# Designing a nanobody against a DUF86 protein

The target is a DUF86 domain-containing protein from Actinomycetota.

Target sequence: MRNDRDRLLDMVEMCDLLIAHASDPDVLATDPVVQAAAQRWIEVLGEAASHLSDQLRSAHPEIPWREIVGTRVILAHAYFHIDQDIIGDLVQRDIPALRRQLQQVLDNDQSD

Starting nanobody, numbered sequentially along the chain: EVQLVESGGGLVQAGGSLRLSCVASGITDGNFLIAWYRQPPGNERDWVATILFSSTKYADSVKGRFTVSRDNAKNTLYLQMNSLEPEDTATYYCWDIYSEIWGQGTLVTVSS

In silico complex, binder last:
Amino acid sequence: MRNDRDRLLDMVEMCDLLIAHASDPDVLATDPVVQAAAQRWIEVLGEAASHLSDQLRSAHPEIPWREIVGTRVILAHAYFHIDQDIIGDLVQRDIPALRRQLQQVLDNDQSD
Amino acid sequence: EVQLVESGGGLVQAGGSLRLSCVASGITDGNFLIAWYRQPPGNERDWVATILFSSTKYADSVKGRFTVSRDNAKNTLYLQMNSLEPEDTATYYCWDIYSEIWGQGTLVTVSS
Repeated sequence: MRNDRDRLLDMVEMCDLLIAHASDPDVLATDPVVQAAAQRWIEVLGEAASHLSDQLRSAHPEIPWREIVGTRVILAHAYFHIDQDIIGDLVQRDIPALRRQLQQVLDNDQSD
Repeated sequence: EVQLVESGGGLVQAGGSLRLSCVASGITDGNFLIAWYRQPPGNERDWVATILFSSTKYADSVKGRFTVSRDNAKNTLYLQMNSLEPEDTATYYCWDIYSEIWGQGTLVTVSS
């Protein structure tokens, strides 16, 4: 329980950093500092999700845990052809949705 | 313990369509299917398509003809191939990001 909460908070923080700094597709496409930061924040997001308990992940099947965990390695592999366009779409669409879902999980945990 | 099984290949006339499937089985939290590749006879394995969350990307040679999709509930990756050409003849593979395992492949033969 306590370890899950700390990891959920880490994930929310990474989502917030991505939203705040990597949402502009032109900046993400042209600024190597933003590119490196976004890559690192995505890796940390995936790593935190990988350490969540099976109980927590099973309780929230609406969250795409496997895809989130996969982000920890995604930018290191040339075989995937992941580029700034895909990362930009992720930050504009999927990251805000995930951030809301994670906050709901944290709010329910506080109620317990 | 992880197995990837591609299916849906076969012999088809030029201009035809096929739908490929890739199913992952084994340890459930370690499998993440995001990409299709193909290996034409006597050639190297080439990237075809990637899907990550809501974003897709395609090799130039297949844009507009192929569509990648995934059903997370069934842990299945799909490739819809339309307007097939003889140059699309290849063994098609999916790839699991976590285990770095290839499937056995499914042969697509496009006759002129």

All structures and outcomes here come from computer models, and none has been checked by experiment.

## CDR2 and the neighbouring loops

What do K57N and W95Q do to the starting design?

Prediction: The candidate is inferior by the score. Binder K57 forms a salt bridge with target D83, which neutral asparagine cannot keep. Binder W95 rests against target F80, whereas glutamine finds no stable partner. Either loss could account for the result.

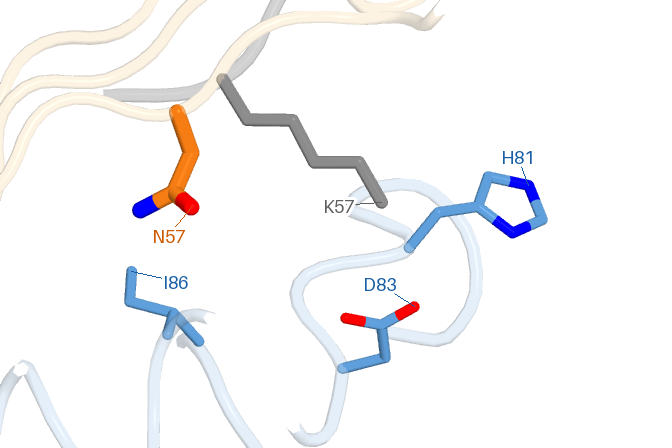
K57N near target H81, D83 and I86, with the old side chain gray, the new one orange and target residues blue. Only one of the repeated predictions is pictured each time, with dashes for its possible hydrogen bonds; some don't hold up in repeat predictions, and the text doesn't count them.

How does the starting design take S54G with I97L?

Prediction: Affinity is predicted to fall, and the model cannot place the binder reliably. Glycine lacks the hydroxyl of binder S54, which hydrogen-bonds to target D94. Leucine branches differently from binder I97 and may fit target V73 and I74 less well.

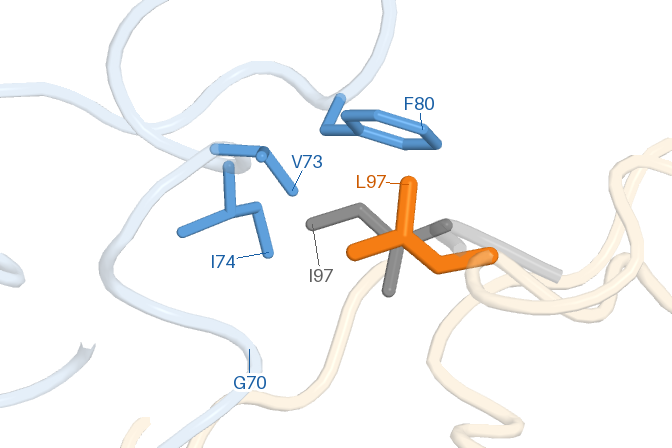
I97L beside target G70, V73, I74 and F80.

What about F32Y with S55R?

Prediction: The pair is predicted to impair binding, and the pose becomes uncertain. Binder F32 originally lies against target E67, while S55 touches target I86 and hydrogen-bonds to D89. Arginine suits that acid in charge but may be too long for the space.

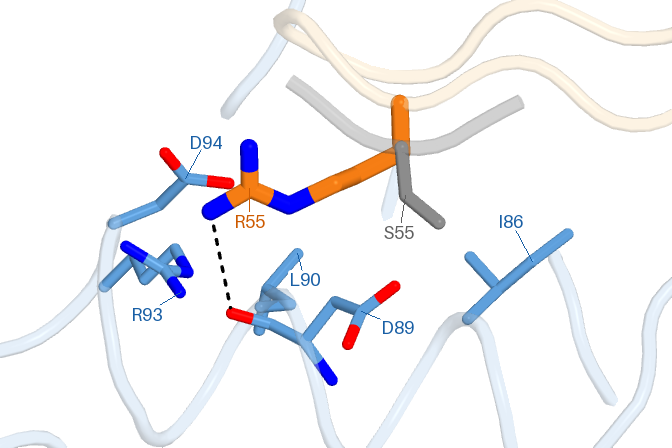
S55R among target I86, D89, L90, R93 and D94.

And S55Y alone?

Prediction: This candidate is inferior by the score, with no dependable pose. Tyrosine keeps a hydroxyl but carries it on a large ring, so it probably cannot reproduce serine's close bond to target D89.

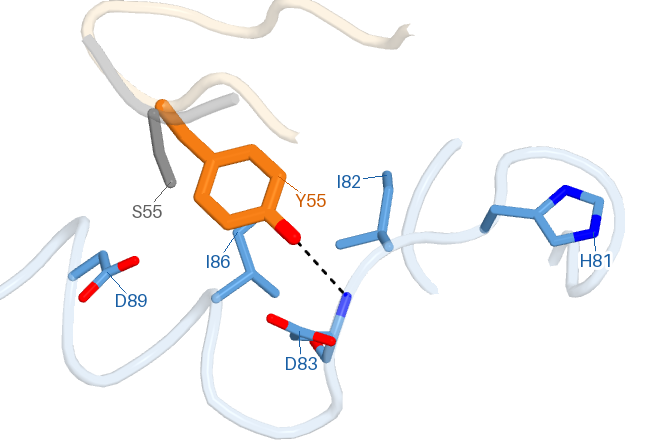
S55Y near target D83, I86 and D89.

What follows from F53D with Y98W?

Prediction: Predicted affinity falls sharply, and the binder's placement is unresolved. Binder F53 nestles among target P64, E67, I68, T71, L90 and D94, so aspartate would put a charge beside both hydrophobic and acidic residues. That is a likely cause, although enlarging binder Y98, which touches target V69 and R72, may contribute.

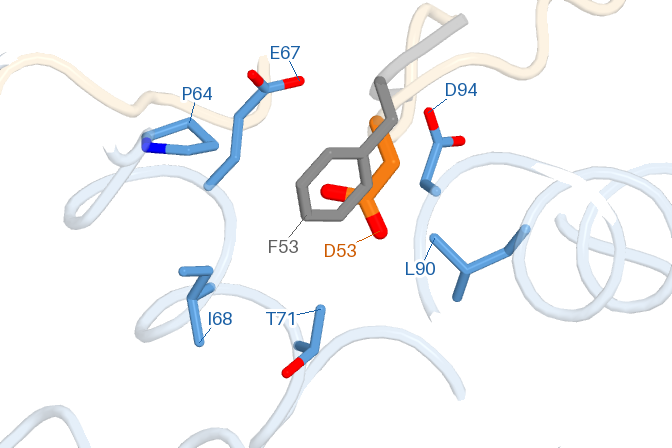
F53D, laid onto the earlier design's pose, among target P64, E67, I68, T71, L90 and D94.

## CDR1 and the middle of the interface

How does L33P with L52V compare with the start?

Prediction: It is superior by the score and becomes the running best. Binder V52 touches target I74 and I86 just as leucine does, and neither residue at position 33 holds a lasting contact. Nearby, binder T28 gains a backbone hydrogen bond to target R66 and D29 meets target V69, while binder T50 loses its bond to target F80. Proline may favorably restrict CDR1, but the two mutations are not tested separately.

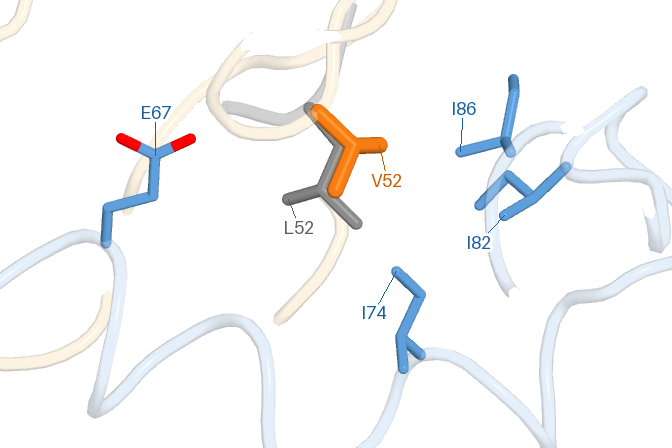
L52V beside target E67, I74, I82 and I86.

What happens when G30S and N31G are added?

Prediction: Together they are predicted to impair binding. Binder G31 makes a backbone hydrogen bond to target R66, which asparagine only grazes. However, binder D29 loses its salt bridge to target R57 and its contact with V69. Serine at position 30 may deny the loop a shape that glycine allows.

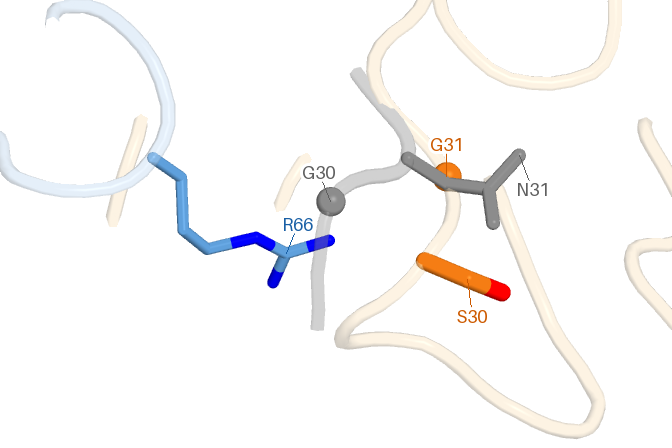
G30S and N31G near target R66, with the old binder laid onto the new pose.

What is the effect of V52I with Y98A?

Prediction: Predicted affinity rises, making this the running best. The pose shifts, and binder I52 lies against target G70, T71 and I74. Binder Y98 contacts target G70 and R72, whereas alanine sits against R66 and V69 and bonds to R72 through the backbone. Binder N31 and P33 also reach target E67, so removing the ring may let the loops settle differently.

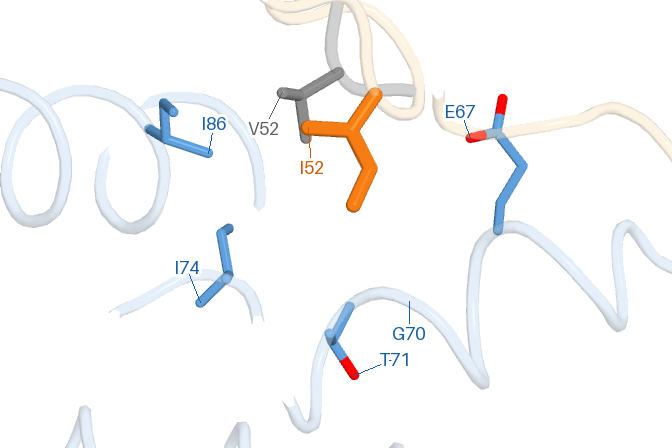
V52I among target E67, G70, T71, I74 and I86.

How do P33E and F53N fare on this design?

Prediction: The candidate is far inferior by the score and has no trustworthy pose. Binder P33 now rests on target R66 and E67, and glutamate could repel the latter. Asparagine strips binder F53's ring from target P64, I68 and L90. As with F53D, a polar replacement seems ill suited here, though a second mutation again clouds the cause.

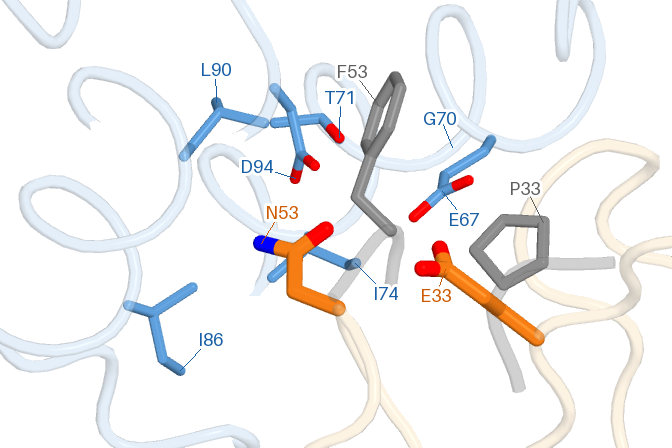
F53N and P33E near target E67, T71, I74, L90 and D94.

## CDR3

What if A98Y alone restores the tyrosine?

Prediction: The reversal is predicted to impair binding. Tyrosine hydrogen-bonds to target R72 but gives up alanine's contacts with R66 and V69. The pose moves, drawing binder N31 and P33 away from the target. This suggests that Y98A contributes to the earlier gain.

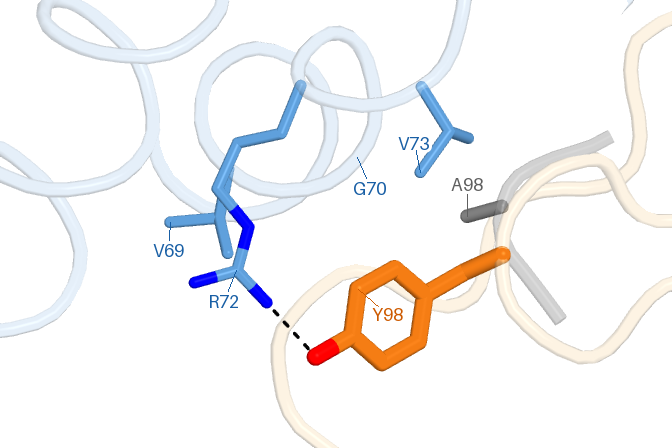
A98Y near target V69, G70, R72 and V73, with the old binder laid onto the new pose.

What does D96N change?

Prediction: Predicted affinity drops steeply. Binder D96 forms a salt bridge with target R66, while asparagine, similar in size but uncharged, holds no steady contact. The pose shifts and binder N31 and P33 disengage, so the charge pair probably anchors this arrangement.

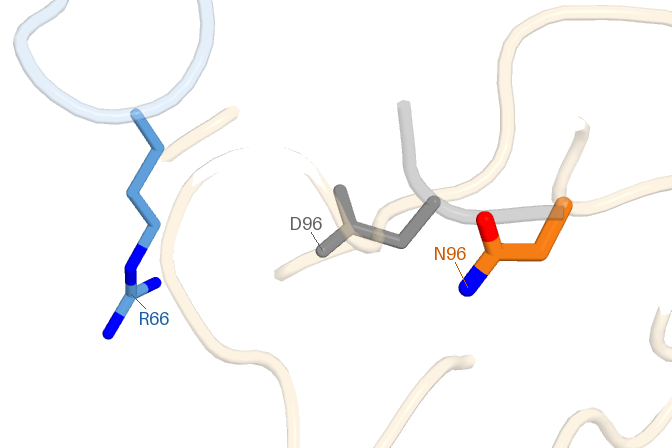
D96N beside target R66.

How about A98V with E100S?

Prediction: By the score, this pair is greatly inferior. Valine loses binder A98's contacts with target R66, V69 and R72 and only brushes G70 and V73. Binder S100 hydrogen-bonds to target H77 but lacks glutamate's packing against V73. Again the pose shifts and binder N31 and P33 pull away; either mutation could be responsible.

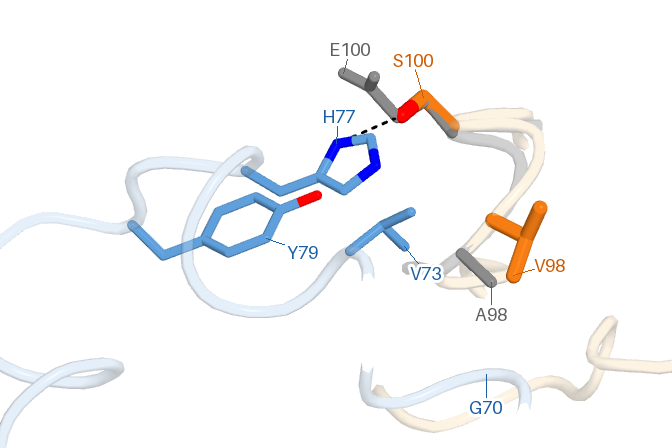
A98V and E100S near target G70, V73, H77 and Y79, with the old binder laid onto the new pose.

## CDR1 and the flanking contacts

What comes of N31L with K57T?

Prediction: They are predicted to impair binding severely. Binder L31 touches target E67, as asparagine does. Binder K57 reaches along target I82, D85 and I86 and forms a salt bridge with D89, whereas threonine keeps only I86. That lost charge pair is a plausible cause, though binder A98 also releases target V69 and R72.

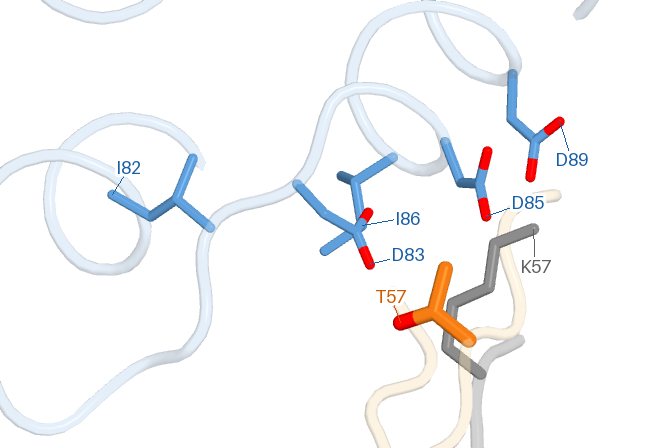
K57T near target I82, D83, D85, I86 and D89.

How does I27D perform?

Prediction: Predicted affinity falls. Binder I27 leans on target R66, and aspartate, despite its complementary charge, makes no lasting contact. Binder P33 also leaves target R66 and E67, suggesting that the hydrophobic side chain helps position CDR1.

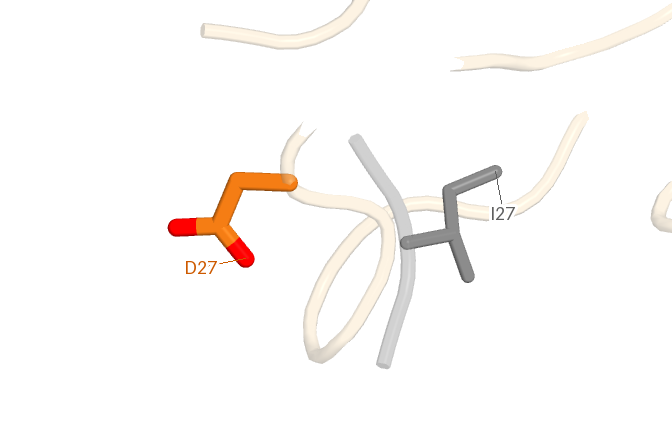
I27D, with the old binder laid onto the new pose and no target residue close enough to draw.

What does N31G do by itself?

Prediction: It is predicted to improve binding and is carried into the running best. Asparagine's contact with target E67 gives way to a backbone hydrogen bond to R66. Binder G30 also bonds, backbone to backbone, with target W65 and R66, and binder D29 packs against target R57. Glycine's flexibility probably lets the loop lie closer. The earlier candidate with N31G differs in also carrying G30S and in lacking I52 and A98.

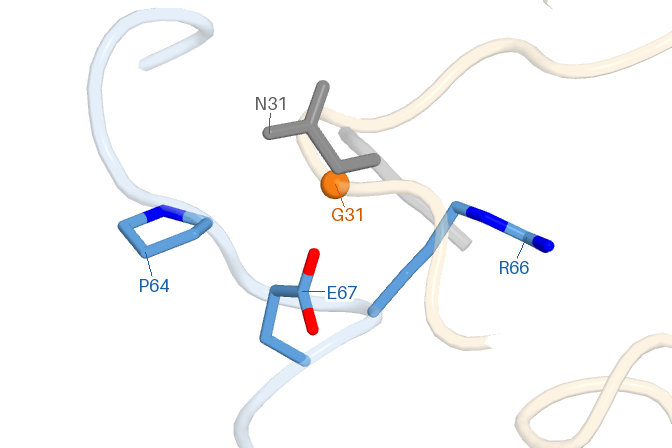
N31G beside target P64, R66 and E67.

What results from F32Y with E100D?

Prediction: Predicted affinity falls a long way. Binder Y32 keeps phenylalanine's backbone bond to target E67. Binder E100 packs against target V73 and hydrogen-bonds to H77, but the shorter aspartate scarcely reaches H77. Lost reach is the more visible explanation, although the tyrosine may also matter.

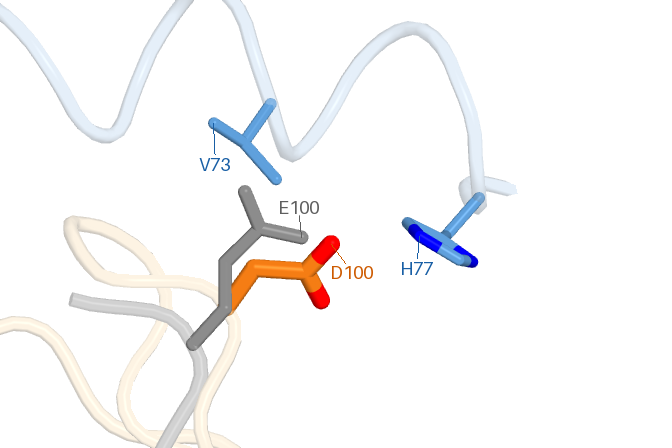
E100D beside target V73 and H77.

Where do D29E and A98E leave the design?

Prediction: The score is essentially unchanged, so neither is kept. Binder E29 preserves the salt bridge to target R57 but loses contact with W65. Binder E98 adds a salt bridge to target R66 and touches V69. These effects may cancel, or both may be small.

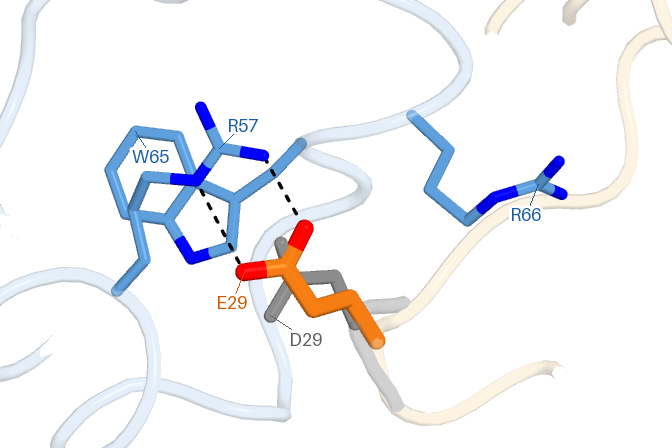
D29E beside target R57, W65 and R66.

## The edge of CDR2

What is the outcome of S54W?

Prediction: The mutation is predicted to impair binding greatly, and the model finds no convincing pose. Binder S54 makes backbone hydrogen bonds with target R93 and D94 and a further bond to D94. Tryptophan removes the hydroxyl and is probably too bulky for so close a fit.

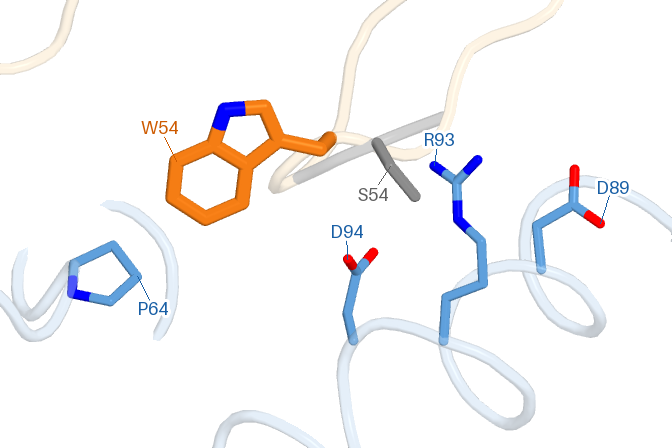
S54W near target P64, D89, R93 and D94.

What do S55Y and K57W do together?

Prediction: The candidate is inferior by the score. Binder Y55 extends beyond serine's partner, target D89, to I86, L90 and D94. Binder W57 contacts target I74, I82 and I86 and bonds to the F80 backbone. Yet lysine's salt bridge to target D89 disappears, as do binder S54's bonds to target R93 and D94. The added packing apparently does not repay those polar losses.

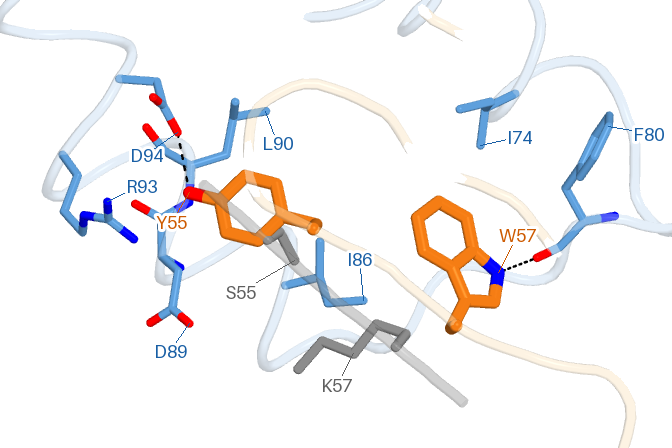
S55Y and K57W among target I74, F80, I86, D89, L90, R93 and D94.

## What the target wants from a binder

The overall best design differs from the start by N31G, L33P, L52I and Y98A. It is far superior by the score, and its interface is modelled with confidence.

Final sequence: EVQLVESGGGLVQAGGSLRLSCVASGITDGGFPIAWYRQPPGNERDWVATIIFSSTKYADSVKGRFTVSRDNAKNTLYLQMNSLEPEDTATYYCWDIASEIWGQGTLVTVSS

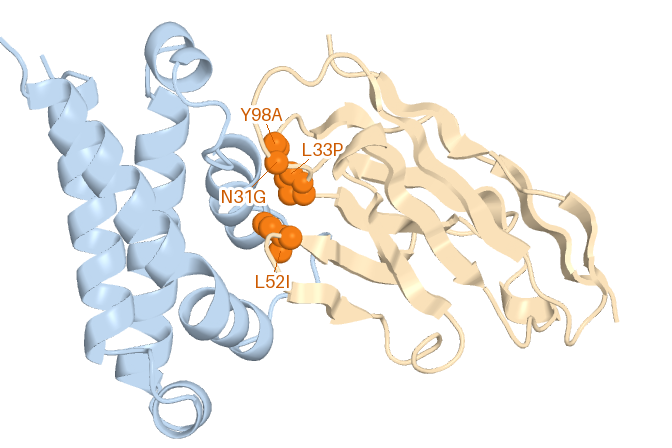
The final complex, with the target pale blue, the binder pale orange and side chains that differ from the start as orange spheres.

The predictions favor a hydrophobic centre: binder F53 among target P64, I68 and L90, binder I52 and I97 against target G70 and I74, and binder W95 against target V73 and F80.

Around target R66, they favor a close-lying CDR1, with hydrophobic I27, glycines at positions 30 and 31, and P33. Binder D96 supplies a negative charge for target R66, and an acid at binder position 29 pairs with target R57. Alanine suits binder position 98 better than tyrosine, while glutamate appears tolerable there, at least alongside D29E.

At the edges, they favor small serines at binder positions 54 and 55 for target D94 and D89, a positive K57 for target D89, and an E100 long enough to span target V73 and H77.

Single mutations argue against neutralizing binder D96, putting an acid at position 27, or placing bulky rings at 54 and 55. Paired mutations, less conclusively, argue against polar residues at binder position 53, losing the charge at 57, and shortening the side chain at 100.